An arginine, flanked on a β-strand by a phenylalanine and a valine, was the most distinctive residue of the site, which also took in loops and helices. The target was a DUF1062 domain-containing protein from Oscillospiraceae, possibly one domain of it, and the binder was a 65-residue minibinder. All structures and outcomes below were computed, and remain plausible but untested predictions.

Target sequence: MEHIDWEVQYLSLPAVRRHCQKCGGPSRFVCSGNFRVNAQRKSLDIWLIYRCACCHTTYNMDVYSRVRPDNIPPSELARFLQNDEQLAWQYATDNSVLQKNGVVLDTVDYRIQGLLPTPQMGKIQLQLHSRYALPVRVGTVLRKKMEFSAGELKILVESGRIWMDESDRRWIRRKLFYGCTLYMQLPPKEY

Starting design: DEAESFKFEVDVIENGKKRTGKAKLIEDKDGKLALLIFFPDDGEEKKKKISWDELSKSDMRIIFR

Here is the predicted structure of the unmutated complex.
């Protein structure tokens, strides 16, 4: 059985959608990739900084609120202070942090790198991987790379040509997050 | 005083007055984190060590830029 790996990658730090007080309505807030850290009264406040795409007003997304410095690893604190890129990606994609702040991601821009499965490969194992949590449905990711219509994907799944092992029967609608494993046996093209 | 470069720009607000300086993280004698701050306008010999415990005793606020 042939093995194919797809790497699913964000094209940019994801924006969030929230109410903008200055604009008077819903707006897209762009992630700066920068943190702000304040220290007062033996506690730290750490935010990830966003700006409204329209009026540029700042939104500070809570990462840590009133945390004791002893409760943060020293190496992690240094990374916040230096605006560590991987740390910014981690928090900008962290579903629990986003939910705690009451924000949702805007439409995510991403790409998928890897070999396209062909009928000639027979049965294959397809592993999807994302470094940061991607809240896009597995079916959407698959359709984007393979260029399937919704109807084409439905037929392939119902006919047993694409499946997932030991899993939720609704894997198509499940969000990818960090990845999954699929199996395929594509039918021969008639032309 | 540890002989490492001061990497972080900070604003220190104390008694309603803001001072801008450069800081680094250091480890105190007990192995706990502390902040060493150099204020360029005060000359190179005036460095201030601030433990996290000491912040609770004053209205000092430190903003990392």
């Amino acid at each position: 059985m042939e093995h194919i790996d797809w790497e699913v990658q964000y094209l940019s730090l994801p924006a969030v959608r929230r109410h903008c007080q200055k604009c008077g309505g819903p707006s897209r807030f762009v992630c700066s990739g920068n943190f702000r850290v304040n220290a007062q009264r033996k506690s730290l406040d750490i935010w990830l900084i966003y700006r409204c795409a329209c009026c540029h007003t700042t939104y500070n997304m809570d990462v840590y609120s009133r945390v004791r410095p002893d409760n943060i690893p020293p190496s992690e604190l240094a990374r916040f202070l230096q605006n560590d890129e991987q740390l910014a990606w981690q928090y900008a994609t962290d579903n629990s942090v986003l939910q705690k702040n009451g924000v949702v991601l805007d439409t995510v821009d991403y790409r998928i790198q890897g070999l396209l499965p062909t009928p000639q490969m027979g049965k294959i194992q397809l592993q999807l991987h994302s470094r940061y949590a991607l809240p896009v449905r597995v079916g959407t990711v698959l359709r984007k790379k393979m260029e399937f219509s919704a109807g084409e994907l439905k037929i392939l799944v119902e006919s047993g040509r694409i499946w997932m092992d030991e899993s939720d029967r609704r894997w198509i609608r499940r969000k990818l997050f960090y990845g999954c494993t699929l199996y395929m046996q594509l039918p021969p093209k008639e032309y | 005083d540890e002989a490492e470069s001061f990497k972080f720009e900070v604003d220190v607000i104390e008694n309603g007055k803001k001072r801008t300086g450069k800081a680094k993280l250091i480890e105190d004698k007990d192995g706990k984190l502390a902040l060493l701050i150099f204020f360029p306008d005060d000359g190179e010999e005036k460095k201030k060590k601030i433990s996290w415990d000491e912040l609770s005793k004053s209205d000092m606020r430190i903003i990392f830029r």

At the outset, the binder's I62 and F64 formed backbone hydrogen bonds with the target's A39 and V37, respectively, while its F8, L25 and L33 rested on the helical part of the site. Each trial applied one or more replacements to the best design so far, termed the template.

Trial 1 introduced R61Q in the binder's fifth strand, where the arginine lay against target Q40. Predicted binding was essentially unchanged, and the template was kept. The glutamine still touched Q40 and hydrogen-bonded to target N38, but binder I63 lost its contact with N38, so gain and loss may have cancelled.

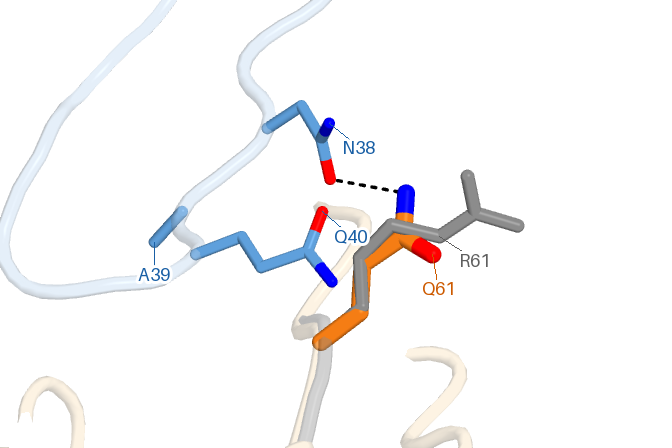
R61Q near target N38, A39 and Q40, with the old side chain gray, the new one orange and target residues blue. Throughout, dashed lines are the polar contacts of just the one model drawn; a bond that most other predictions lack is treated as absent in the text.

Trial 2 combined L33A/D59E/R61H. L33, in the third strand, touched target P74; in the fifth, D59 formed a salt bridge with target R41, and R61 met Q40. The set was predicted to be harmless but was not adopted. Alanine still reached P74, histidine touched Q40 and hydrogen-bonded to N38, and glutamate found no lasting partner. The salt bridge therefore seemed dispensable, unless the other changes compensated.

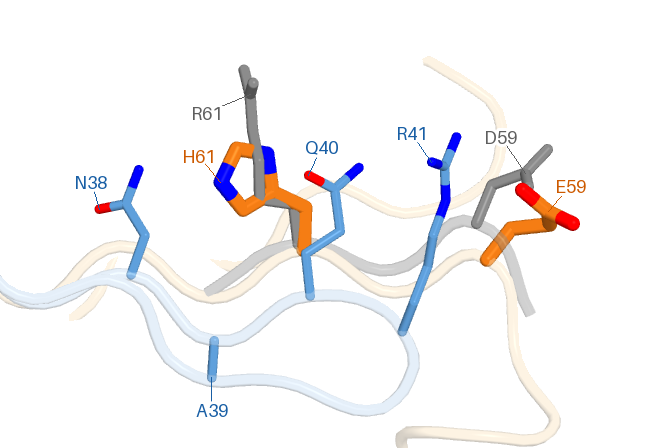
R61H and D59E beside target N38, A39, Q40 and R41.

In trial 3, D11E/R65E altered a first-strand aspartate with no persistent target contact and the C-terminal arginine, which only grazed target R36. This variant scored above the template and replaced it. E65 lay against R36 and formed a salt bridge, whereas E11 stayed out of contact. Binder K7 also gained contact with target Q82, and R61 displaced I63 as the partner of N38. Turning a like-charge encounter into an attraction was the likeliest explanation, although neither replacement was tested alone.

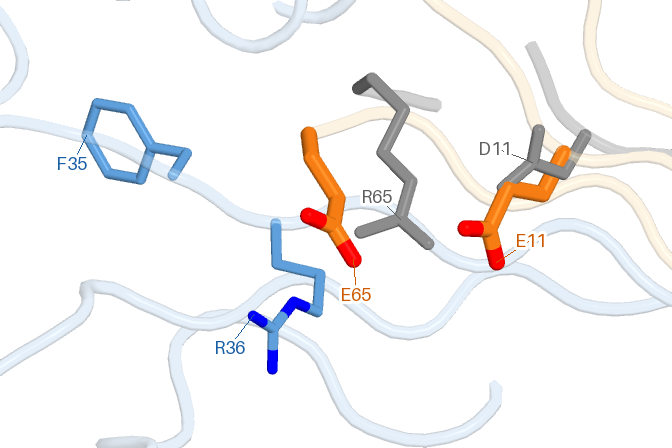
R65E and D11E, with target F35 and R36.

Trial 4 tested K7V/F8Y/F64Y. On the first strand, K7 touched target Q82 and F8 touched L81 and Q82; F64, in the terminal loop, packed against target V37 and L81. Predicted binding was greatly reduced, and no reliable binding arrangement emerged. The added hydroxyls may have been poorly accommodated beside nonpolar side chains, but the three effects could not be separated.

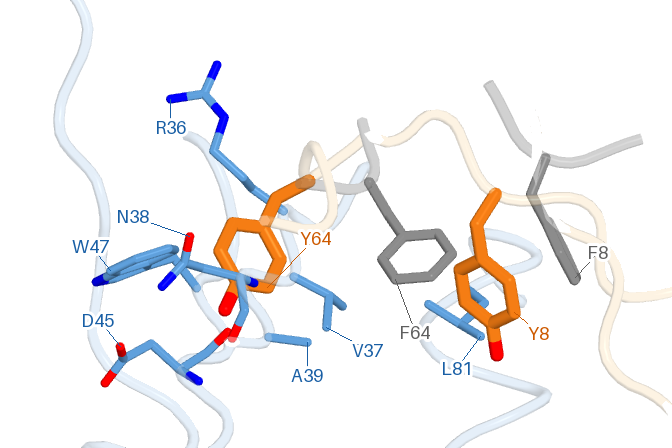
F64Y and F8Y superimposed on the earlier pose, near target residues including V37, A39 and L81.

A3F/I62N, in trial 5, changed an N-terminal alanine without steady target contact and the fifth-strand isoleucine whose backbone paired with target A39. The pair was predicted to be harmful, and the binder could not be placed with confidence. Asparagine favors strands less than isoleucine does and may have loosened the pairing, though F3 could also have contributed.

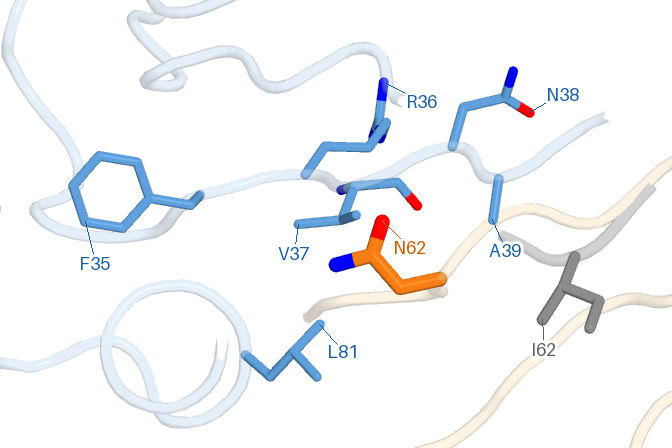
I62N overlaid on the earlier pose, alongside target F35 to A39 and L81.

Trial 6 examined W52F alone, at a loop tryptophan nestled against target A39, L44 and P69. It scored below the template. The phenylalanine kept these partners and added target L77, so the contacts did not explain the decline.

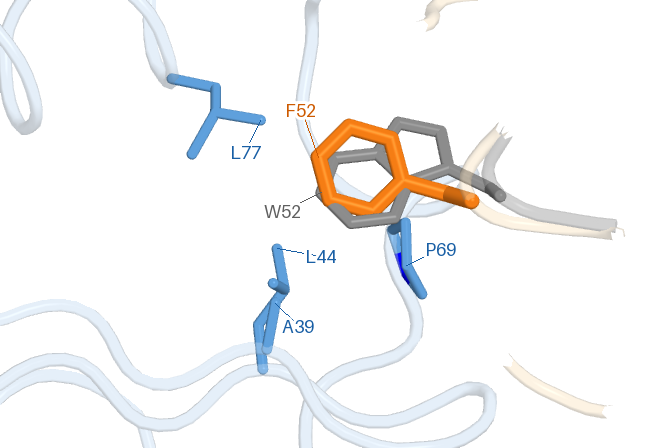
W52F among target A39, L44, P69 and L77.

In trial 7, F64W enlarged the ring that sat against target V37 and L81. The replacement was expected to reduce affinity sharply, and it left the binder's position uncertain. The indole was perhaps too bulky for the space available in this arrangement.

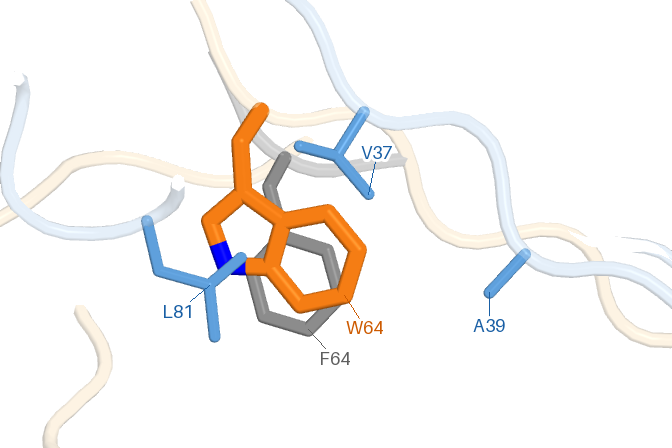
F64W with target V37, A39 and L81.

Trial 8 introduced M60I at a fifth-strand methionine that only brushed target A39, Q40 and R41. Predicted binding was severely reduced, with no dependable placement. Such faint contacts hardly accounted for this, but a β-branched side chain might have disturbed the strand's own packing.

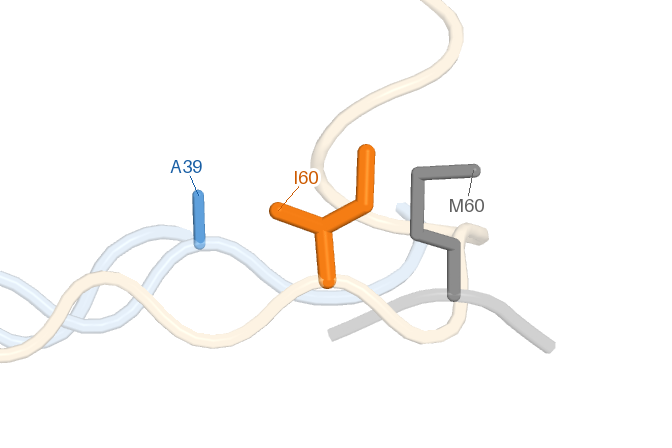
M60I superimposed on the earlier pose, next to target A39.

Trial 9 applied F64D to the residue in contact with target V37 and L81. The variant scored far below the template and gave no trustworthy complex. Aspartate would have removed the ring and put a charge against nonpolar groups. With trial 7, this suggested that the position, as then oriented, needed a hydrophobic group of closely matched size.

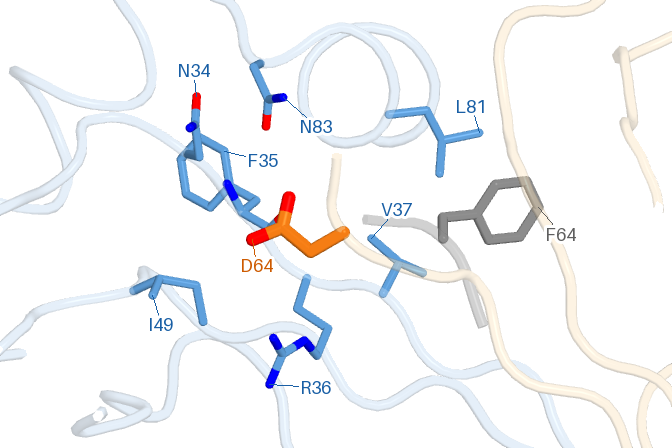
F64D overlaid on the earlier pose, near target residues including R36, V37 and L81.

Trial 10 brought together W52F/D59R/I62N. W52 packed against target A39, L44 and P69, D59 by now only skimmed Q40, and the backbone of I62 paired with A39. Predicted binding was improved, and the variant became the template.

The binder had shifted on the target. Its M60 took over the backbone pairing with A39, and N62 took over the pairing with V37 from F64, in effect a slide of two residues. N62 also hydrogen-bonded to the backbone of target F35 and V37 and, through its own backbone, to R36. Binder F64 moved onto target N34, F35, R36 and I49, while F52 added L77 and R59 lay against N38 and Q40. R61 lost its hydrogen bond to N38 and its contact with Q40, and E65 no longer held R36. Since W52F and I62N had each appeared in a lower-scoring variant, the benefit probably depended on the combination and its new register. D59R was never tested alone.

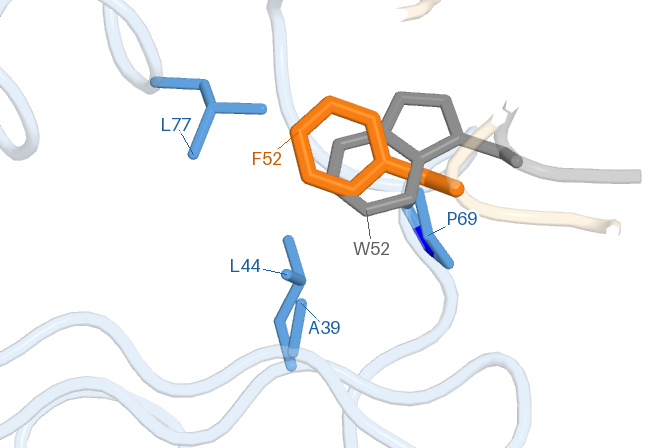
W52F with target A39, L44, P69 and L77.

In trial 11, F8Q/K32Q replaced the ring resting on target L81 and Q82 and a third-strand lysine at the fringe of target D70. The pair was predicted to be very harmful, and no convincing bound arrangement was found. Loss of hydrophobic cover for L81 was the more plausible cause, though it was not isolated.

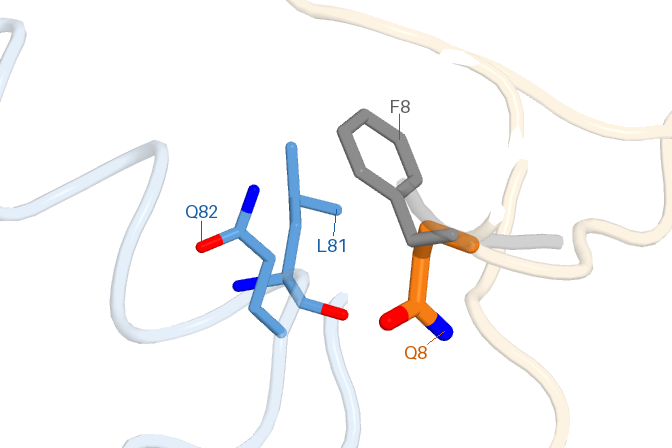
F8Q beside target L81 and Q82.

Trial 12 tested R59V/F64K/E65S. R59 touched target N38 and Q40, F64 lay across N34, F35, R36 and I49, and E65 had no steady partner. The variant scored well below the template. V59 merely grazed N38 and A39, K64 scarcely reached N34, and S65 remained free. Lost packing was the probable cause, perhaps compounded by placing a lysine near target R36.

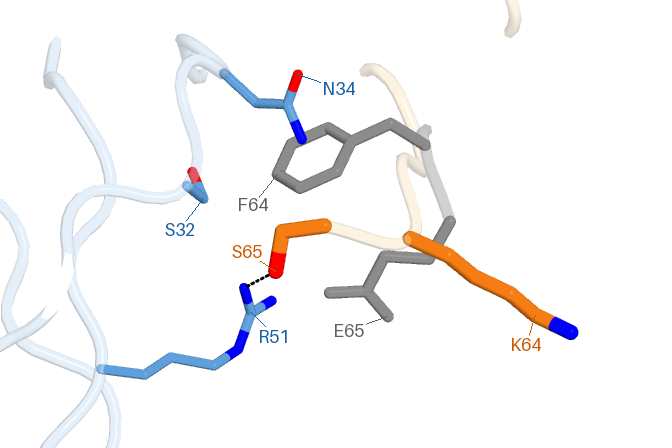
F64K and E65S near target S32, N34 and R51, with the old binder overlaid on the new pose.

L55Q/N62V followed in trial 13. The loop residue L55 touched target A39 and made backbone hydrogen bonds with R41 and K42, while N62 bonded to target F35, R36 and V37. These replacements were expected to reduce affinity greatly, and the complex could not be modelled reliably. Valine cannot supply the side-chain hydrogen bonds that the shifted register appeared to use, and glutamine may also have weakened packing on A39.

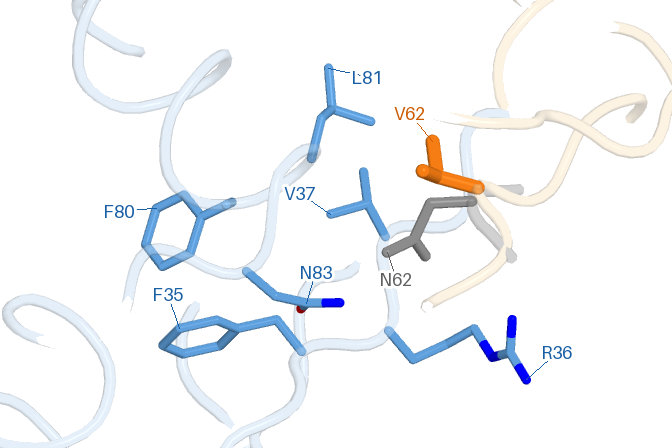
N62V superimposed on the earlier pose, near target residues including F35, R36 and V37.

Trial 14 returned to F64W, with the phenylalanine now lying against target N34, F35, R36 and I49. This time the replacement was expected to enhance affinity, and it entered the template. Tryptophan packed against N34, R36 and I49 and hydrogen-bonded to the backbone of F35, presumably through the indole NH that phenylalanine lacks. The contrast with trial 7 suggested that the shift had moved this position to a site with both room and a polar partner for the larger ring.

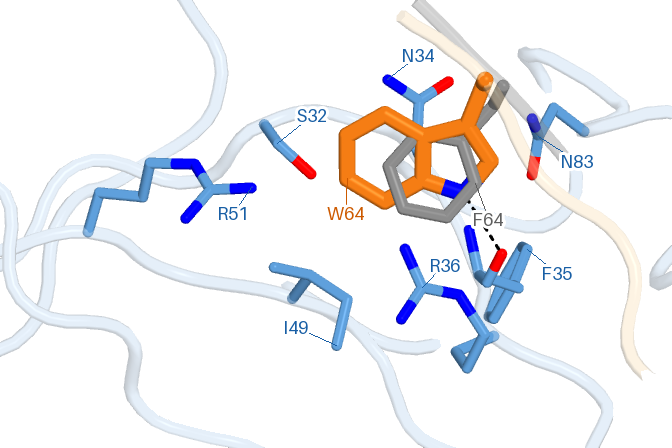
F64W among target residues including N34, F35, R36 and I49.

Trial 15 combined F8Y/R59Y/W64I. F8 touched target L81 and Q82, R59 touched Q40, and W64 packed against N34, R36 and I49 while bonding to F35. Predicted binding was heavily reduced, and the binder's placement became uncertain. Isoleucine offered neither the broad ring nor its hydrogen bond, but either tyrosine could have shared responsibility.

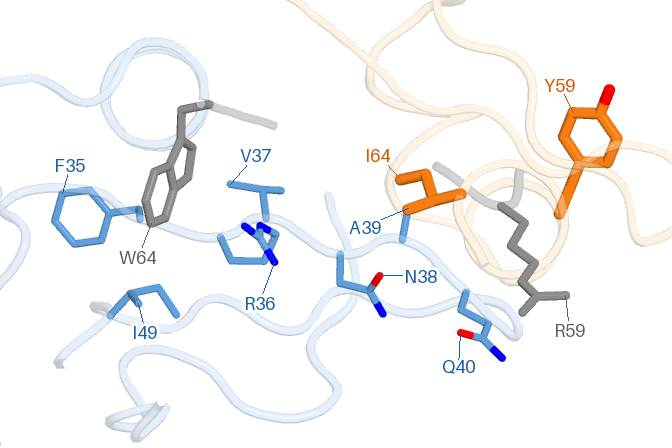
W64I and R59Y overlaid on the earlier pose, alongside target F35 to Q40 and I49.

The best design was that of trial 14, carrying D11E/W52F/D59R/I62N/F64W/R65E. It scored far above the starting design, and its interface was predicted with confidence.

Final design: DEAESFKFEVEVIENGKKRTGKAKLIEDKDGKLALLIFFPDDGEEKKKKISFDELSKSRMRNIWE

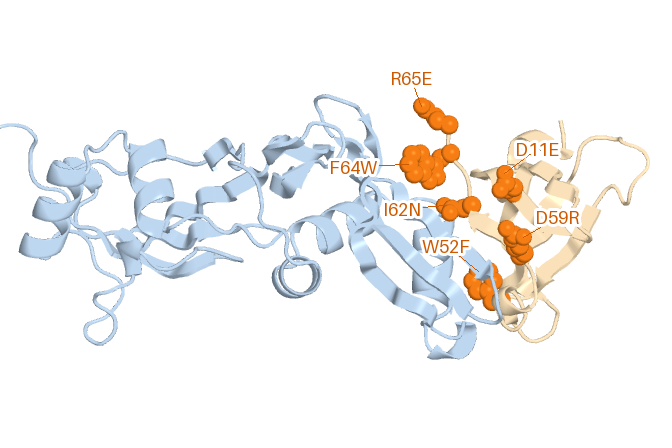
The final complex, with the target pale blue, the binder pale orange and side chains that differ from the start as orange spheres.

Overall, the predictions favored a binder that paired with the target's strand, through the backbone of M60 at A39 and of N62 at V37, with the S56 backbone meeting target K42. In this register they favored an asparagine at binder position 62 to bond with the target backbone, and a tryptophan at 64 to cover target N34, R36 and I49 and bond to F35. The helical surface was met by hydrophobic binder residues: F8 on L81 and Q82, L25 on A78 and Q82, L33 on P74, and F52 on P74, L77, A78 and L81. An acidic partner for target R36 appeared useful only before the shift, and the final design tolerated its own R61 near that arginine.

The predictions argued against isoleucine at position 60 and aspartate at 64 in the original register. From combined replacements only, they also disfavored tyrosine or glutamine at 8, valine at 62, and lysine or isoleucine at 64. Above all, the preferred side chain depended on register, since the same tryptophan was predicted to be harmful against target V37 and L81 but helpful beside F35 and R36.